# Tuning a nanobody against an OmpR-family response regulator

Target sequence, from a *Lentzea flaviverrucosa* response regulator: MDEDSLEVWRNGEPIRLSATEFKLLRFMMINEERVISKAQILSYVWNVDFASDSRNVEIYVHYLRRKLNLPDEQLIRTIRGVGYQLRSQ

Starting nanobody: QVQLQESGGGLVQAGGSLRLSCAASGRTRLLFQYGWFRQAPGKEREFVAAILTVAGIANYADSVKGRFTISRDNAKNTVYLQMNSLKPEDTAVYYCAALQLLENGRSRWYWGQGTQVTVSS

Here is the predicted structure of the unmutated complex.
Amino acid sequence: MDEDSLEVWRNGEPIRLSATEFKLLRFMMINEERVISKAQILSYVWNVDFASDSRNVEIYVHYLRRKLNLPDEQLIRTIRGVGYQLRSQ
Amino acid sequence: QVQLQESGGGLVQAGGSLRLSCAASGRTRLLFQYGWFRQAPGKEREFVAAILTVAGIANYADSVKGRFTISRDNAKNTVYLQMNSLKPEDTAVYYCAALQLLENGRSRWYWGQGTQVTVSS
Repeated sequence: MDEDSLEVWRNGEPIRLSATEFKLLRFMMINEERVISKAQILSYVWNVDFASDSRNVEIYVHYLRRKLNLPDEQLIRTIRGVGYQLRSQ
Repeated sequence: QVQLQESGGGLVQAGGSLRLSCAASGRTRLLFQYGWFRQAPGKEREFVAAILTVAGIANYADSVKGRFTISRDNAKNTVYLQMNSLKPEDTAVYYCAALQLLENGRSRWYWGQGTQVTVSS
């Protein structure tokens, strides 16, 4: 599996995202400004119907925050009890 | 695809300022990041600054921190580079770049043709 499918420039260095991280980021951009649920993310990114297996979502949101050098909610906000939102501002 | 057009380059004395602009046109959906890069004669292209279209979060090469400011106007699909306190070593062709997210895990960088910035002492 090709895990280096996207180059994003942070702090003068290219940063590569895995295919899964890229798919998650792209889904969030398509839904920019909207809150998307963990179930919606699981369905789109992993094509699974195991809503109880939401840990993958949390792990990959963590990976995106870390790789983009944005560990806090500067880019991706957690909406407690609802899901995640790509911050427009 | 996406076409990028830089403007605002020119000749300026050391200590002066210039503002570069870069307009994106064409199929501009899902542009995630803009960047500015530069290349002096006989040297490799180097990173200058980048900004995320979402959230407007910017980052800079150490050599330009505190002197250059990148910004964007998403309504106009335009990115800017304000260059202050210019030095002769900033002399280069400056390139605008934009990153677009595509289907099937693919992405593509688009590049402008470049604009010359010359800083005289």

Residues are numbered sequentially along each chain, without an antibody numbering scheme. All structures and binding effects here came from computation rather than experiment.

The nanobody's CDR1 and CDR3 lay against a largely hydrophobic helical patch formed by target F22, L25, R26, M29 and I30. CDR2 reached target L70, L75 and L86, while binder Q33, F37, F47 and W109 surrounded W9 on a target strand.

## Step 1: F32L/L101P

F32L/L101P was predicted to be highly detrimental to binding. Binder F32 had rested on target V8, L25, M29 and L68, and binder L101 on the helical patch. Shrinking both may have loosened this hydrophobic core, but the variant had no reliable pose to examine.

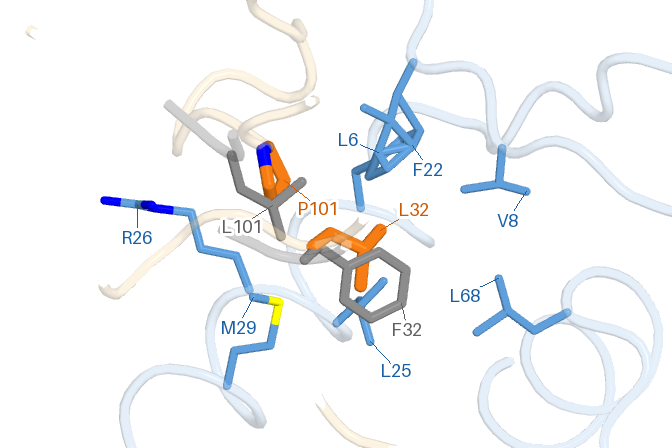
F32L/L101P near target L25, M29 and L68, with old side chains gray, new ones orange and target residues blue. Only one of the repeated predictions is pictured each time, with dashes for its possible hydrogen bonds; some don't hold up in repeat predictions, and the text doesn't count them.

## Step 2: A58I/E103Y

With A58I/E103Y, computed affinity fell steeply. Binder A58 and E103 had only grazed target R10 and R26, respectively. No credible complex emerged, and such marginal contacts did not explain the loss.

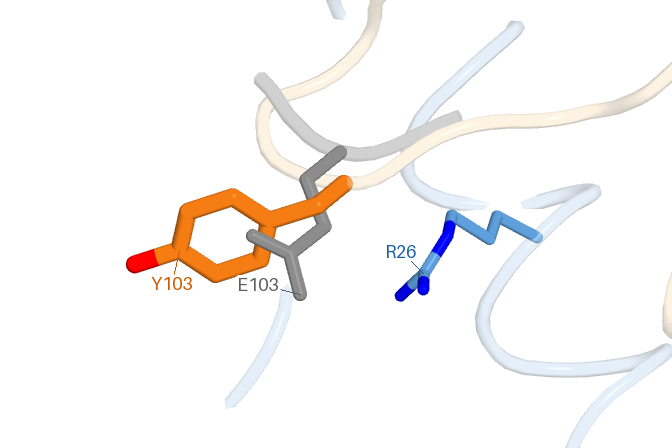
E103Y beside target R26.

## Step 3: L30V/V54H/A55L

According to the prediction, L30V/V54H/A55L bound far worse than the starting design. Binder L30 had covered target R26, M29 and I30, and binder V54 had met target L75 and L86. A shorter valine or a polar histidine might suit these surfaces poorly, though the placement was too uncertain to tell.

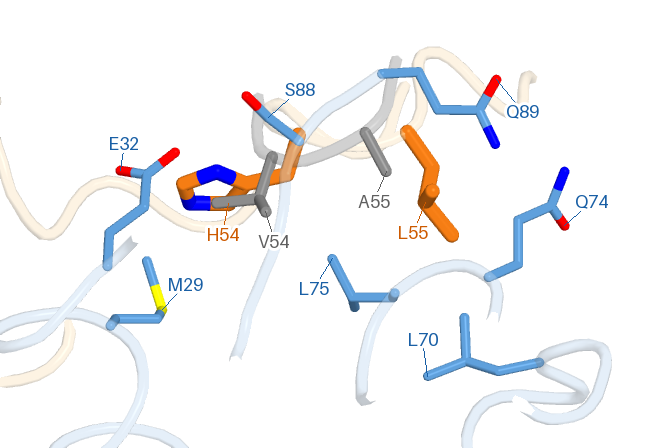
V54H and A55L near target L70, Q74 and L75.

## Step 4: L101P/S107G

Given L101P/S107G, the nanobody was expected to bind better, and this became the best design so far. Binder P101 kept the helical contacts of leucine, let go of target L6 and gained a backbone hydrogen bond to target R26. Binder G107 traded packing on target L6 for a backbone-to-backbone hydrogen bond with target S5.

Proline restricts a backbone and glycine frees it, so together they may have reshaped CDR3 favorably. The change L101P, shared with step 1, was evidently tolerable in this company.

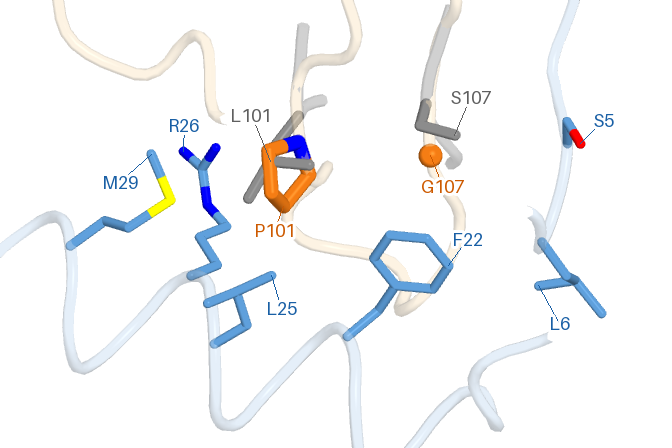
L101P/S107G with target S5, L6, F22 and R26.

## Step 5: A55D/G105M

The modelled affinity of A55D/G105M was much lower than that of the best design so far. Both positions had been peripheral. Binder D55 formed a salt bridge with target R10 but sat near the like charge of target E73, while binder M105 reached target A19 and K23. Repulsion, and a lost hydrogen bond from binder N59 to target N11, may have outweighed the additions.

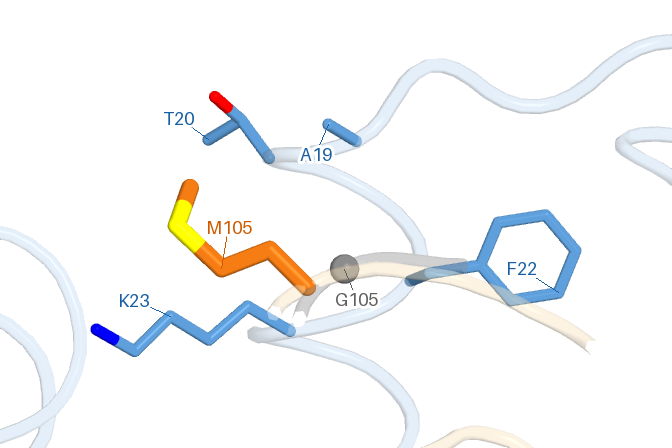
G105M near target A19, F22 and K23.

## Step 6: G105M/W109K

G105M/W109K was likely detrimental to binding, according to the model. Binder M105 again met target A19 and K23. Binder K109 still touched target W9 and formed a salt bridge with target E7, but lacked the tryptophan's hydrogen bonds to the backbone of target E3 and E7. An exposed salt bridge may have been poor compensation.

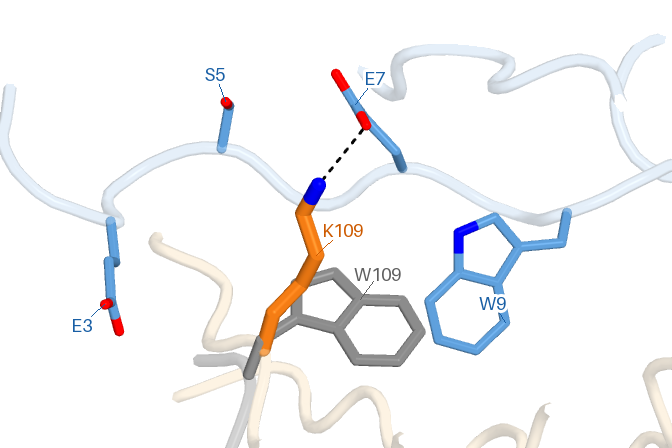
W109K with target E3, E7 and W9.

## Step 7: L30Y/L99Y

Once the binder carried L30Y/L99Y, its predicted affinity dropped sharply. Binder L30 had fitted against target M29 and I30, and binder L99 against target V8 and F22. Tyrosines could have crowded these spots, although no dependable structure was available to check.

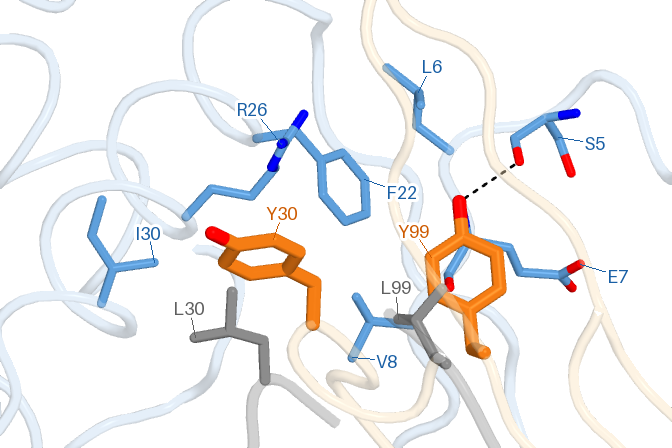
L30Y/L99Y near target V8, F22, R26 and I30.

## Step 8: F32L/A55G/G105P

The prediction had F32L/A55G/G105P binding far worse than the best design so far. Binder L32 held target L25 and M29 but no longer reached target L68, which binder L52 picked up. Binder G55 stayed marginal, and binder P105 touched target A19. These modest shifts hardly explained the drop, though proline may have strained CDR3.

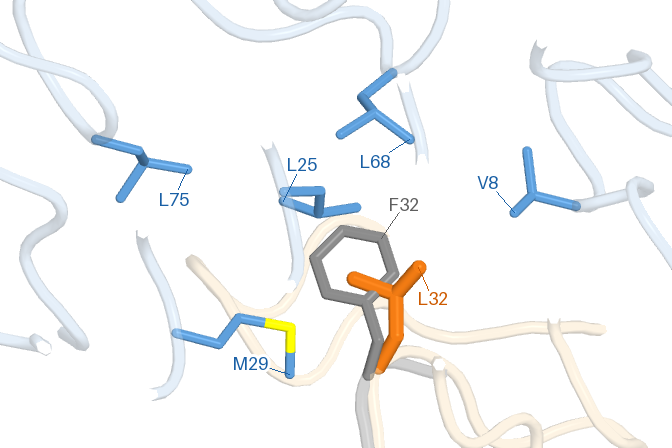
F32L with target L25, M29 and L68.

## Step 9: F32L/V54I

With F32L/V54I, the nanobody was predicted to bind better, making this the best design so far. Binder L32 and L52 behaved as in step 8, while binder I54 shifted from target L75, L86 and S88 to target L70. The larger isoleucine may have complemented the smaller leucine.

The design now held both changes from step 1, alongside G107 and I54, showing how much a substitution can depend on its context.

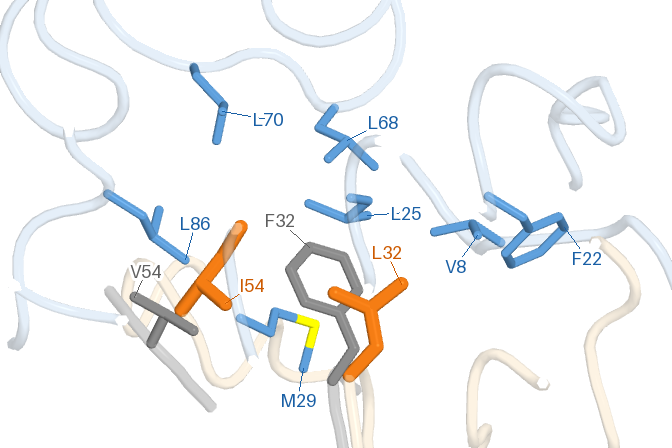
F32L/V54I near target M29, L68, L70 and L86.

## Step 10: I54V/G105D

Computed affinity was far lower for I54V/G105D. The changes shortened the binder side chain touching target L70 and put a charge close to target A19 and F22. Either could have hurt, and no trustworthy pose emerged to distinguish them.

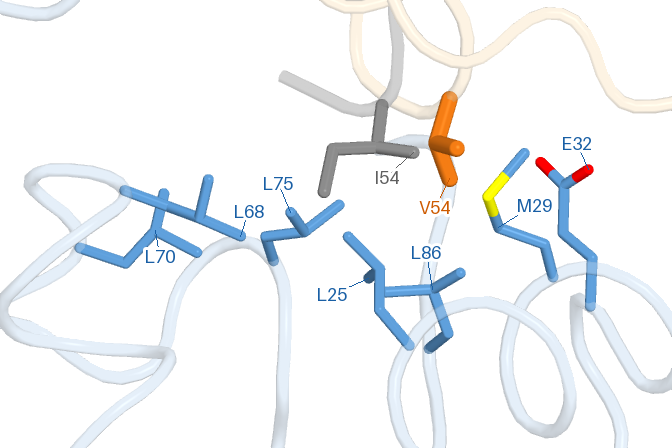
I54V near target L70, L75 and L86.

## Step 11: Q33D/G105I

Q33D/G105I was expected to be severely detrimental to binding, and the variant could not be placed reliably. Binder Q33 had lain against target W9 and hydrogen-bonded to its backbone, a role a shorter, charged aspartate might not fill. This was also another losing variant that replaced binder G105, suggesting a need for space or flexibility there.

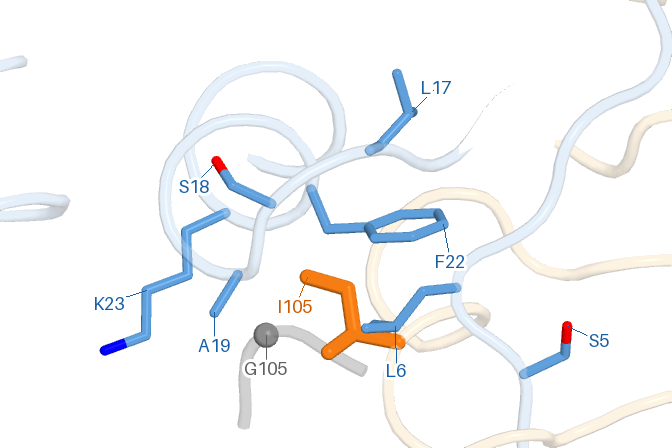
G105I, laid onto the earlier design's pose, near target L6, A19 and F22.

## Step 12: L52Y/I54V/R108Q

When the binder carried L52Y/I54V/R108Q, its modelled affinity fell. Binder Y52 retained target L68, and binder V54 returned to target L75, L86 and S88. Binder Q108 lost the arginine's salt bridge with target D4, and neighboring W109 and Y110 released target E3 and D2. Loosening this acidic end of the target plausibly contributed.

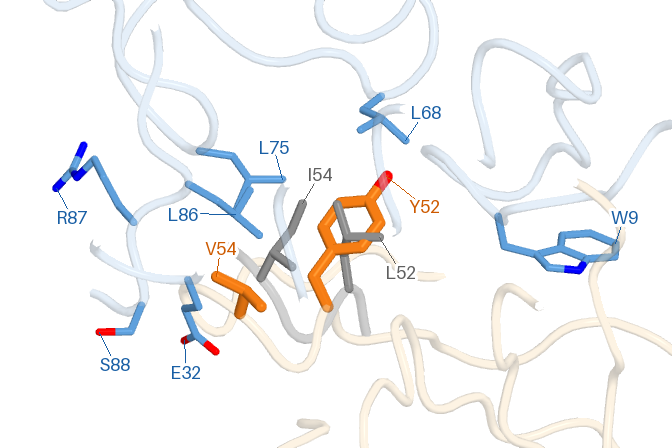
L52Y and I54V near target L68, L75 and L86.

## Step 13: P101R/R108N

By the prediction, P101R/R108N bound much worse than the best design so far, with no convincing pose. The changes removed the binder proline resting on target F22 and R26 and the arginine paired with target D4. The new arginine might also have been repelled by target K23 and R26.

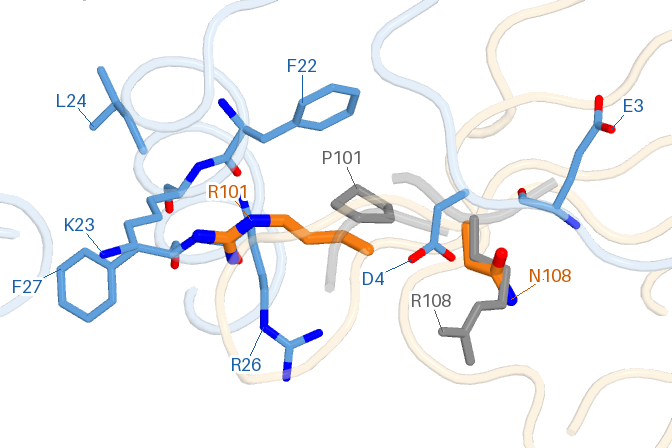
P101R/R108N, laid onto the earlier design's pose, near target D4, F22, K23 and R26.

## Step 14: A55N/E103K

Given A55N/E103K, the nanobody was expected to bind worse. Binder N55 settled against target L75, while binder L52 lost target L68. Binder K103, like the glutamate, only skimmed target K23 and R26, but reversing the charge near these basic residues may have been unfavorable.

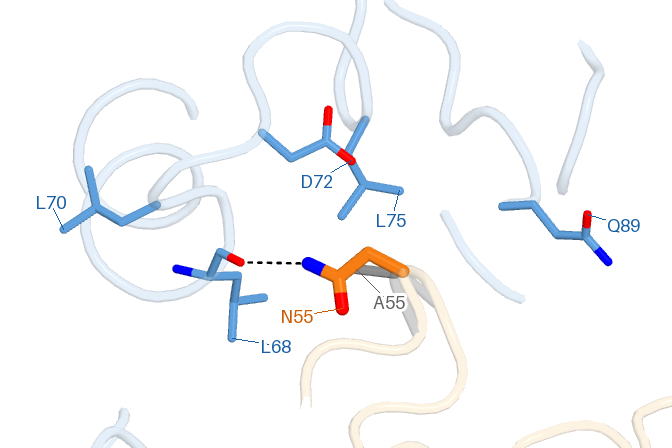
A55N near target L70 and L75.

## Step 15: L52T/R108P

The predicted affinity of L52T/R108P was far lower, and its pose was unresolved. Threonine offered less hydrophobic surface for target L68, and proline could not pair with target D4. As in steps 12 and 13, binder R108 was replaced in a losing variant, though never alone.

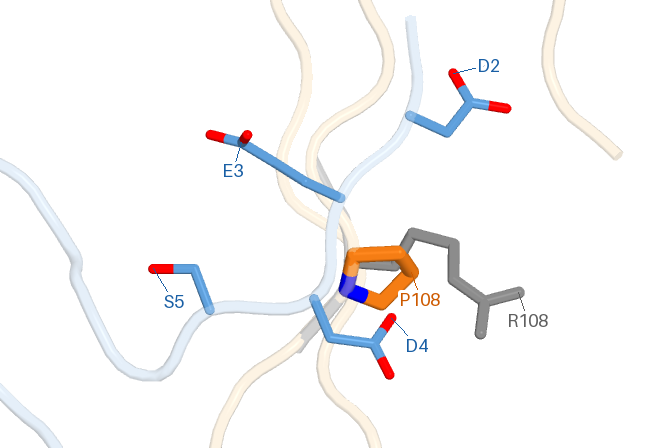
R108P, laid onto the earlier design's pose, beside target D2, E3 and D4.

## Step 16: A55G/N104G/R106K

A55G/N104G/R106K was predicted to be beneficial and became the best design so far. All three positions remained at the fringe: binder G55 near target L75, G104 near target K23, and K106 near target L6 and F22. Binder I57 gained target L70, while binder L99 lost target V8. The contacts offered little explanation, though smaller side chains may have let the loops settle.

With F32L and A55G both now accepted, G105P became the likeliest culprit in step 8.

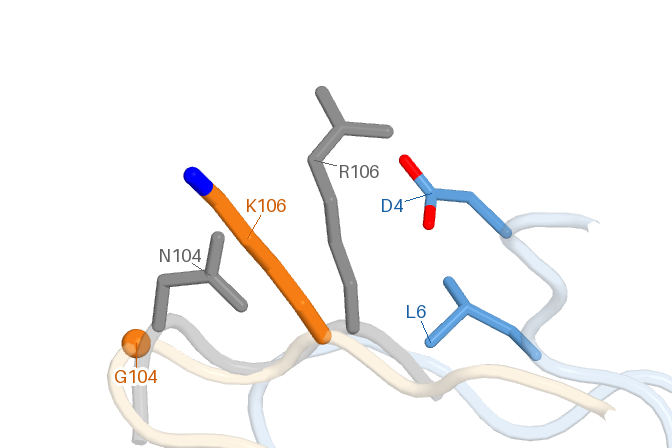
N104G and R106K with target D4 and L6.

## Step 17: I57M/N59L/G104Q

With I57M/N59L/G104Q, computed affinity fell steeply and no reliable complex formed. Binder I57 had touched target L70, and binder N59 had hydrogen-bonded to the backbone of target W9, N11 and G12. A leucine side chain cannot make such bonds, so N59L was a plausible cause, though it was not isolated.

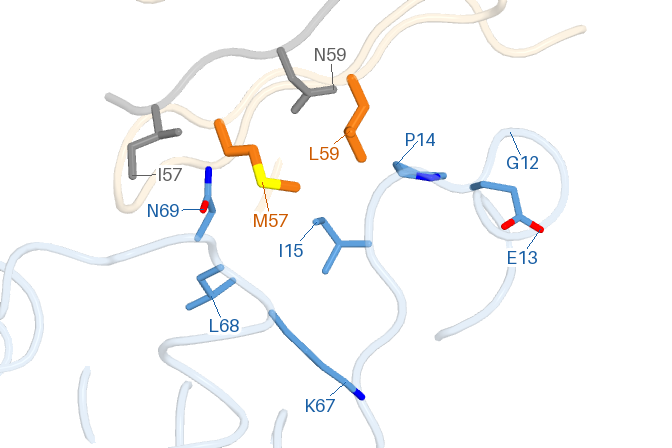
I57M and N59L near target G12, L68 and N69.

## The resulting design

The best design overall came from step 16 and carried F32L/V54I/A55G/L101P/N104G/R106K/S107G: QVQLQESGGGLVQAGGSLRLSCAASGRTRLLLQYGWFRQAPGKEREFVAAILTIGGIANYADSVKGRFTISRDNAKNTVYLQMNSLKPEDTAVYYCAALQPLEGGKGRWYWGQGTQVTVSS

It was predicted to bind far better than the starting nanobody, with a confidently modelled interface.

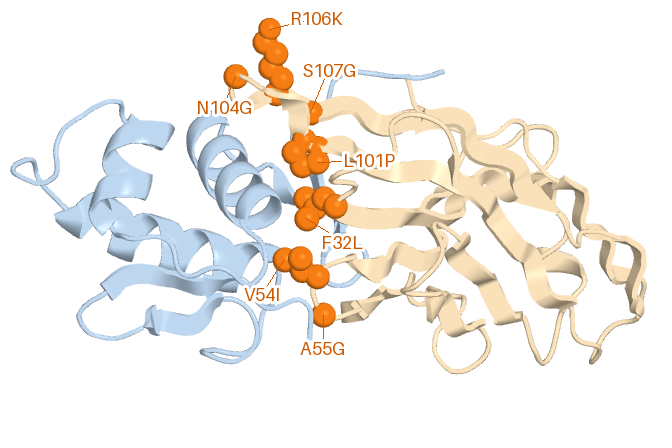
The final complex, with the target pale blue, the binder pale orange and side chains that differ from the start as orange spheres.

## What this target wants

Because changes always came in groups, preferences at single positions remain inferences. The predictions favored compact hydrophobic side chains on the target's helical patch: binder L30, L32, L99 and P101 against F22, L25, R26, M29 and I30. In CDR2, aliphatic L52, I54 and I57 covered target L68, L86 and L70, respectively.

Target W9 was enclosed by binder Q33 and the aromatic F37, F47 and W109. The favored designs also bonded to the target's backbone through Q33, N59, G107 and W109, and kept a positive charge at binder 108 for target D4.

At the rim, the predictions favored glycine at binder 55, 104, 105 and 107. They disfavored variants that enlarged binder 105, put tyrosines at 30 and 99, reversed the charge at 103, or gave up the polar interactions of Q33, N59, R108 or W109.